# A nanobody against an FtsK gamma domain-containing protein

A lone histidine sits on one of this target's helices, near leucines, a phenylalanine and a few charged side chains. The target is an FtsK gamma domain-containing protein from the Telluria group, possibly just one domain of it, and the binder is a nanobody.

Target sequence: MNSDEAGIPSDAVGQNTFSDALLAQAMSFVRLLEHAEGGLISSPETVLQIRFGFSLARSLALAKRLERLGCWSIYIDKDGLRQAQVLCP

Starting nanobody: QVQLQESGGGLVQAGGSLRLSCAASGNTSSVSLMGWYRQAPGKEREFVAAITRTGITNYADSVKGRFTISRDNAKNTVYLQMNSLKPEDTAVYYCASGPWKYWGQGTQVTVSS

All structures and binding effects here are computed, not measured. Numbering is sequential along each chain, without an antibody scheme. Substitutions always belong to the binder, and each design is built on and compared with the best so far, the working design.

## The binding loops and the helical face

The first design combines Ser32Val in CDR1 with Asn58Tyr in CDR2. The starting nanobody has no reliable pose, so neither old residue has known partners. The predicted effect is that binding gets weaker. The pose remains unresolved, leaving no contacts to explain why.

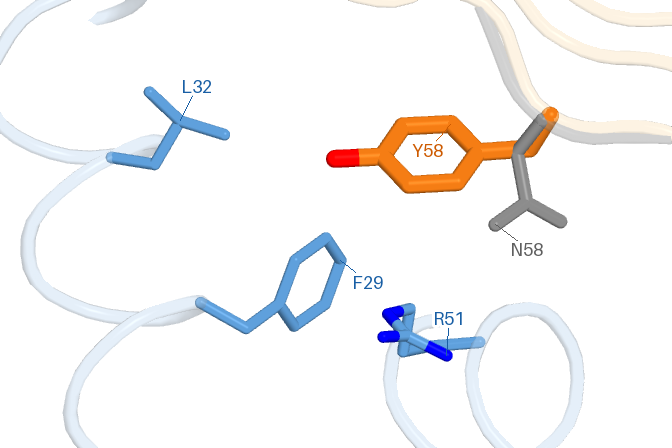
Overlay of Asn58Tyr with target Phe29, Leu32 and Arg51, showing the old side chain in gray, the new in orange and the target in blue. Only one of the repeated predictions is pictured each time, with dashes for its possible hydrogen bonds; the text follows the consensus of the predictions, so the two can differ.

Ile56Leu/Asn58Glu/Trp100Phe changes CDR2 and CDR3, again at residues without known partners. Binding appears to get a boost in the prediction, and this becomes the working design. A pose emerges: Leu56 rests on target Leu32 and His35, and Phe100 on target Phe29, Val47 and Ile50. Glu58 lies against target Phe29 and forms a salt bridge with target Arg51. Hydrophobic packing beside a charge pair is a plausible anchor, though no one substitution can take the credit.

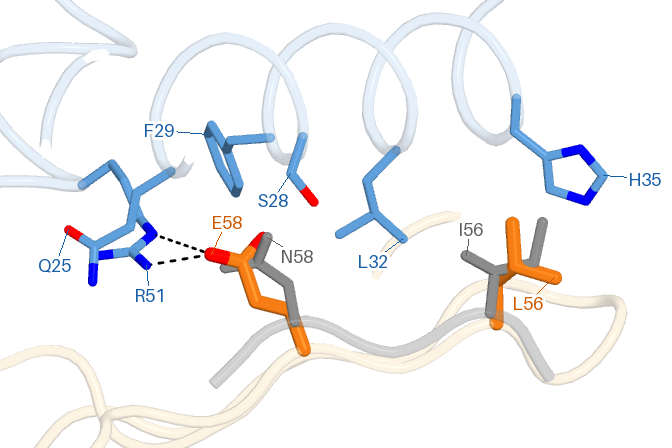
Asn58Glu and Ile56Leu near target Phe29, Leu32, His35 and Arg51.

In Thr52Leu/Thr57Ile/Phe100Ile, the old Thr52 touches target Leu32 and His35, Thr57 grazes target Leu32, and Phe100 covers the hydrophobic patch around target Val47. Predicted binding worsens sharply. No dependable pose survives, perhaps because greasy side chains also need the proper shape.

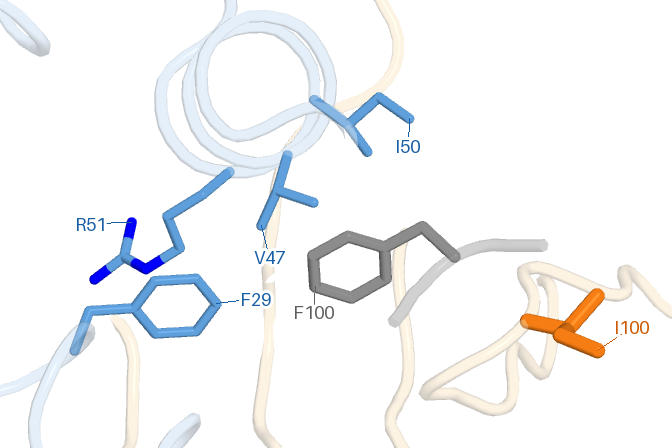
Overlay of Phe100Ile with target Phe29, Val47, Ile50 and Arg51.

Leu33Ile/Leu56Phe/Phe100Leu replaces the binder's Leu33, which contacts target Leu32 and Ala36, along with the residues resting on target Leu32 and His35 and on the Val47 patch. This binder is predicted to underperform the working design badly. Its placement is uncertain, and the cost cannot be divided among the substitutions.

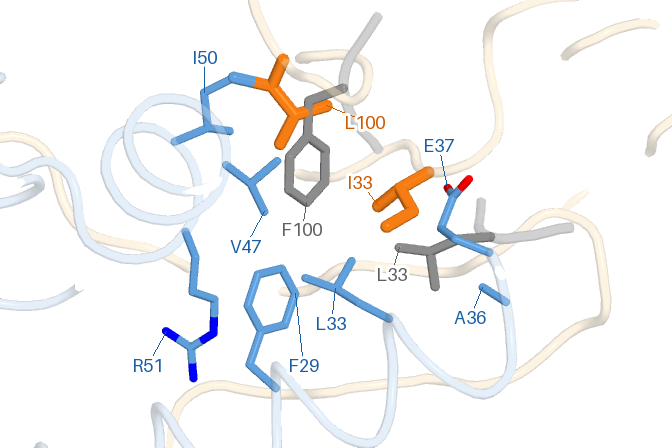
Phe100Leu and Leu33Ile near target Phe29, Ala36, Val47 and Ile50.

## CDR2 and CDR3 along the His35 helix

Thr52Tyr/Pro99Lys alters the threonine beside target His35 and a proline lying against target Leu33 and Glu37. The computed consequence for complex formation is a loss. The pose dissolves, so there is no evidence that lysine pairs with target Glu37, and tyrosine may be too bulky.

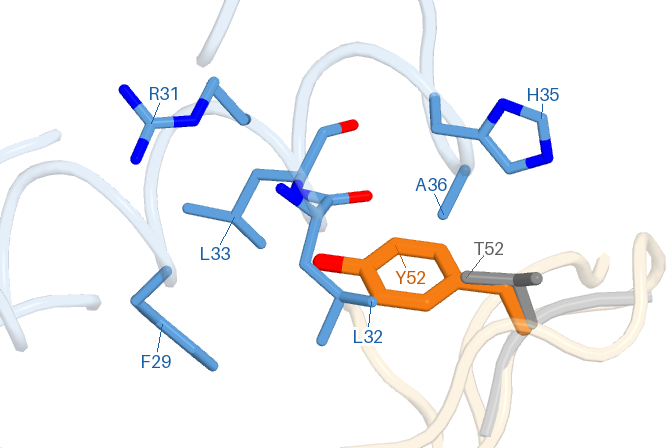
Overlay of Thr52Tyr with target Leu32, His35 and Ala36.

Thr54Gly/Pro99Leu replaces the same proline and a threonine that touches and hydrogen-bonds to target His35. Binding is expected to get stronger, and both substitutions are kept. Gly54 only brushes the histidine, the binder's Thr52 takes over the hydrogen bond, and Leu99 leans on target Glu37. Either a better-seated CDR2 or leucine's packing could be responsible.

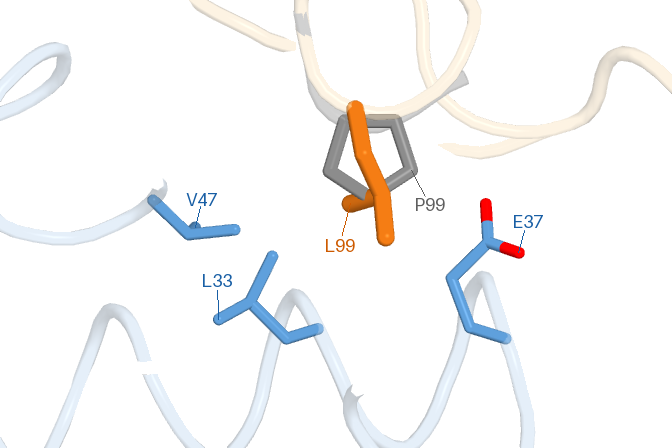
Pro99Leu with target Leu33, Glu37 and Val47.

Glu58Thr/Phe100Arg exchanges the partner of target Arg51 and the ring on target Phe29, Val47 and Ile50. In the model, this severely compromises binding. No clear pose remains, plausibly because the acid is gone and a positive charge faces a hydrophobic patch.

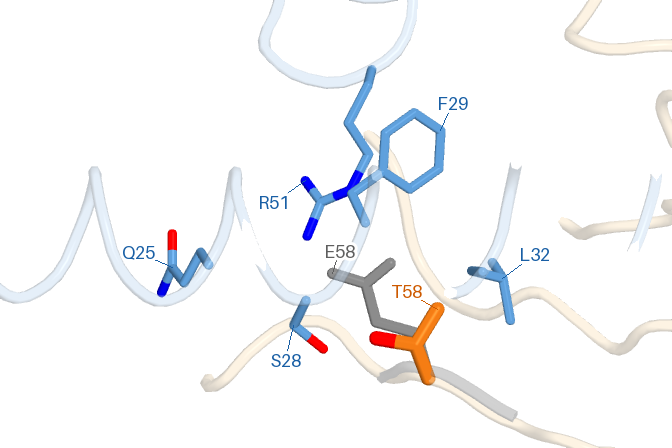
Overlay of Glu58Thr with target Phe29, Leu32 and Arg51.

Thr52Val stands alone, at a residue now touching target Leu32, His35 and Ala36 and hydrogen-bonding to the histidine. Predicted binding worsens. Valine keeps the contacts with target Leu32 and Ala36 but loses His35. Since it has nearly threonine's shape, the missing hydroxyl is the likely reason.

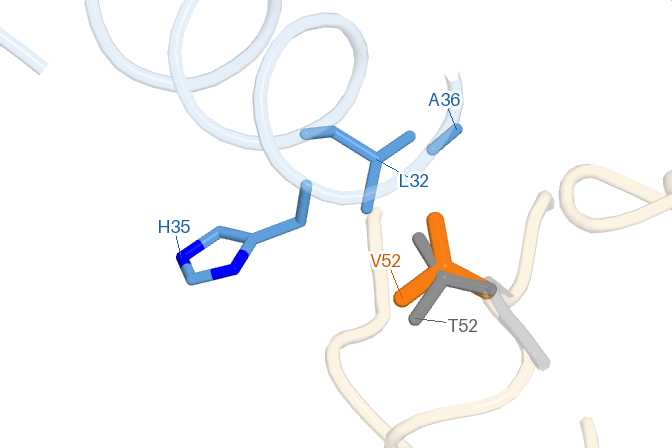
Thr52Val with target Leu32, His35 and Ala36.

## Around target Ala36 and Leu32

Thr28Glu/Val31Phe/Ser32Asn remodels CDR1. Thr28 and Val31 have no lasting target contact, while Ser32 touches target Ala36 and hydrogen-bonds to its backbone. This binder is predicted to outbind the working design and replaces it. Asn32 touches target Ala36 without the hydrogen bond, and Glu28 and Phe31 make no steady contact, so the contacts do not explain the gain.

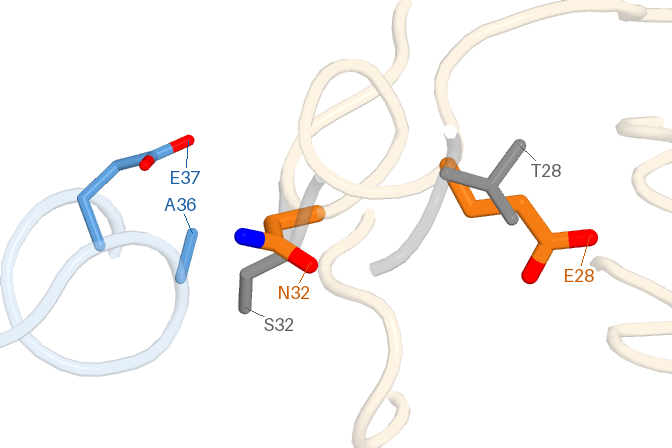
Ser32Asn and Thr28Glu, with target Ala36 and Glu37.

Ala50Val/Gly54Ala enlarges residues that skim target Leu32 and His35, respectively. The computed consequence is essentially no difference, and the working design stays. Val50 packs against target Leu32 and Asn32 bonds to the backbone of target Ala36, while Ala54 loses touch. Meanwhile Thr52 loses its hydrogen bond, Leu56 leaves target Leu32, and Leu99 leaves target Glu37. Gains and losses seem to cancel.

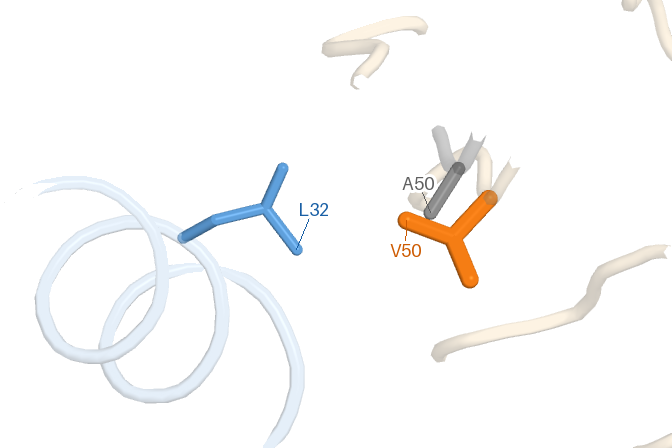
Ala50Val with target Leu32.

## CDR3 and the Val47 patch

Phe100Met replaces the ring on target Phe29, Val47 and Ile50. Binding is predicted to get stronger, and methionine is carried forward. It keeps target Val47 and Ile50 while giving up Phe29. A flexible, unbranched chain may fit this patch more comfortably than a rigid ring.

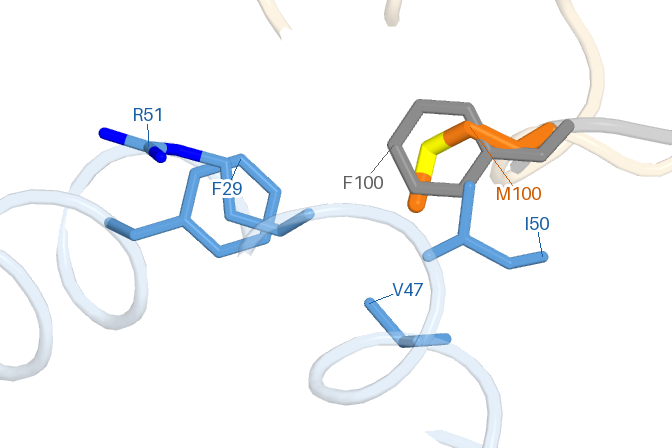
Phe100Met with target Phe29, Val47 and Ile50.

Gly54His/Leu99Asn changes the glycine skirting target His35 and the leucine, which now rests on target Glu37 and Val47. Modelled binding is heavily compromised. His54 still only brushes the target's histidine, and Asn99 merely grazes target Leu33, Glu37 and Val47. Lost nonpolar packing at 99 is a reasonable suspect.

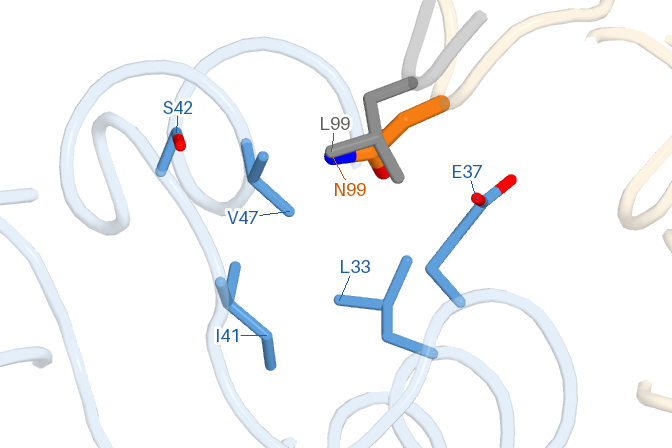
Leu99Asn with target Leu33, Glu37 and Val47.

Gly54Ser/Leu99Asp revisits these same residues and their contacts. Predicted binding worsens greatly. Ser54 hydrogen-bonds to target His35 and the binder's Phe47 meets target Phe29, but Thr52 loses its hydrogen bond and target Ala36, and Leu56 loses target Leu32. Asp99 hardly reaches target Glu37, whose like charge may repel it.

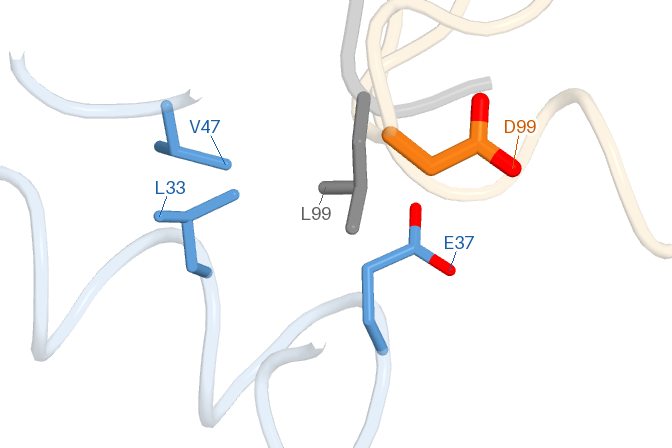
Leu99Asp with target Leu33, Glu37 and Val47.

## CDR2 from Arg51 to His35

Glu58Val swaps out the acid that touches target Phe29 and pairs with target Arg51. This binder falls far short of the working design in predicted affinity. Valine settles on target Ser28 and Leu32, and the binder's Phe47 reaches target Phe29. The new packing apparently cannot replace the salt bridge.

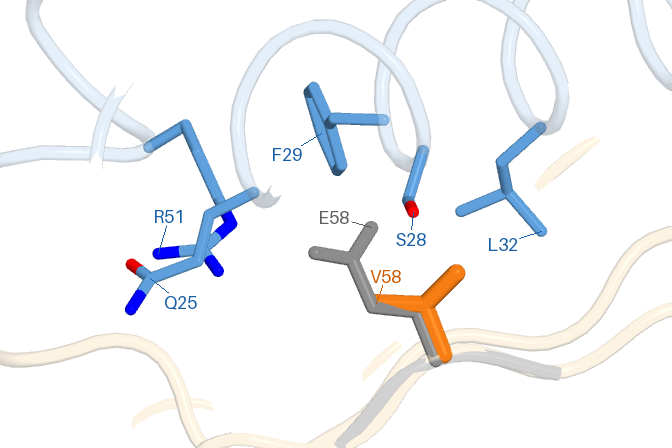
Glu58Val with target Ser28, Phe29, Leu32 and Arg51.

In Leu33Ile/Gly55Arg/Leu56Tyr, the binder's Leu33 starts on target Leu32 and Ala36, Gly55 just reaches target His35, and Leu56 spans target Leu32 and His35. The computed consequence is a large loss. Ile33 keeps its partners, but Arg55 finds none, Tyr56 retains only the histidine, and Leu99 slips off target Val47. Added bulk in CDR2 may unseat the binder.

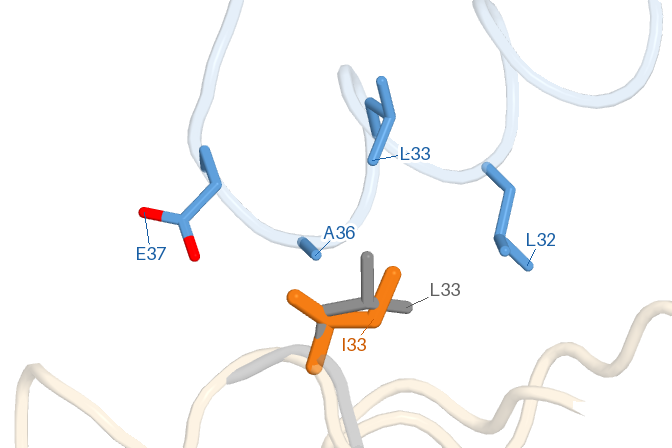
Leu33Ile with target Leu32, Leu33, Ala36 and Glu37.

Thr52Phe/Leu56Tyr puts rings in place of the two residues sharing target Leu32 and His35. Binding is expected to get much weaker. The nanobody docks differently, with Phe52 on target Leu33, Glu37 and Val47. Tyr56 stretches across target Phe29, Leu32, Leu33, Ala36 and Glu37, with a backbone hydrogen bond to the last. The rings probably do not fit the earlier arrangement.

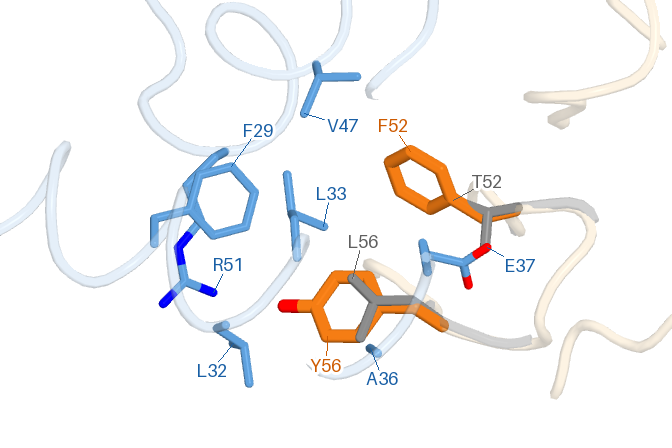
Overlay of Leu56Tyr and Thr52Phe with target Phe29, Leu32, Glu37 and Val47.

Thr52Ala/Gly55Val changes the threonine bonded to target His35 and the glycine grazing it. Computed binding is badly compromised. Ala52 touches target His35 and Ala36 but loses the hydrogen bond and target Leu32. Val55 has no lasting partner, and Leu99 leaves target Val47. The missing hydroxyl may matter, as may glycine's backbone freedom.

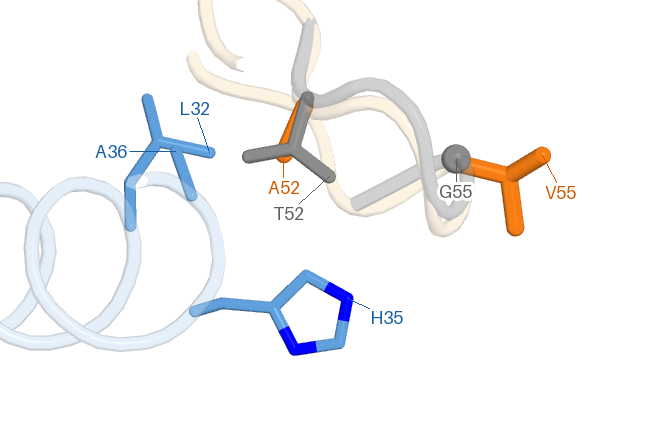
Thr52Ala and Gly55Val with target Leu32, His35 and Ala36.

Gly54Pro/Leu56Val/Leu99Ser alters the glycine near target His35, the leucine on target Leu32 and His35, and the leucine on target Glu37 and Val47. Predicted binding deteriorates steeply. No trustworthy pose is found; proline could distort CDR2 while the smaller side chains give up packing.

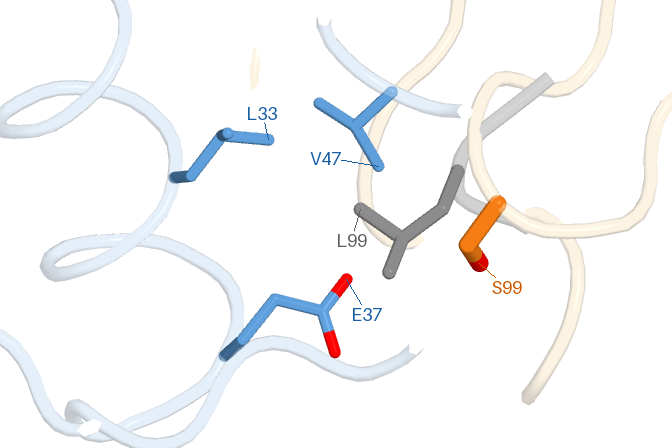
Leu99Ser with target Leu33, Glu37 and Val47.

Glu58Asp shortens the acid lying against target Phe29 and paired with target Arg51. This binder is predicted to underperform the working design. The salt bridge persists and Asn32 bonds to the backbone of target Ala36, but Asp58 misses target Phe29. Glutamate's extra methylene probably allows packing and pairing together.

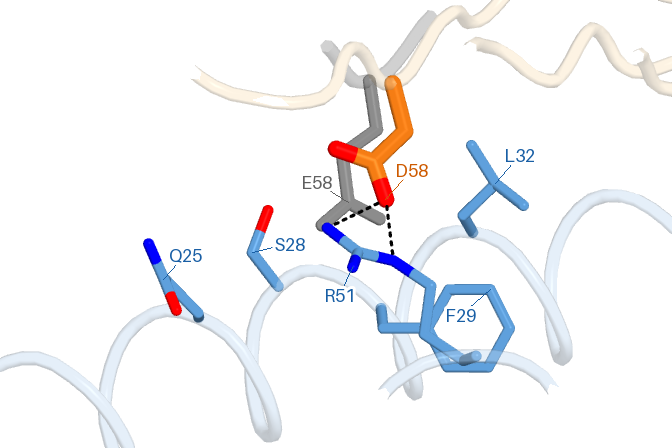
Glu58Asp with target Phe29, Leu32 and Arg51.

## The whole interface

The best design overall is the one completed by Phe100Met. It carries Thr28Glu/Val31Phe/Ser32Asn/Thr54Gly/Ile56Leu/Asn58Glu/Pro99Leu/Trp100Met, has a confidently modelled interface, and is predicted to bind far better than the start.

Final nanobody: QVQLQESGGGLVQAGGSLRLSCAASGNESSFNLMGWYRQAPGKEREFVAAITRGGLTEYADSVKGRFTISRDNAKNTVYLQMNSLKPEDTAVYYCASGLMKYWGQGTQVTVSS

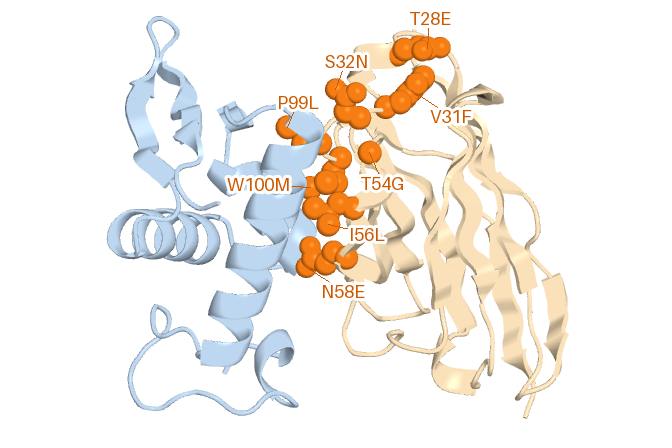
The final complex, with the target pale blue, the binder pale orange and side chains that differ from the start as orange spheres.

The predictions favor a binder that covers the target's hydrophobic face and satisfies the polar residues beside it. Single substitutions support glutamate at binder position 58 for target Arg51 and Phe29, threonine at 52 for target His35, and methionine at 100 for target Val47 and Ile50.

Combined substitutions suggest, less firmly, leucines at 56 and 99 and glycines at 54 and 55. The binder's Asn32 and Leu33 cover target Ala36. In the framework, whose contact residues go unvaried, Tyr37 and Trp103 meet target Ile50, Phe47 meets target Arg51, and Asp61 hydrogen-bonds to target Gln25.

The predictions disfavor shortening or removing the acid at 58 and dropping the hydroxyl at 52. Designs with rings at 52 or 56, polar side chains at 99, or isoleucine, leucine or arginine at 100 also fare poorly, though always in company with other substitutions.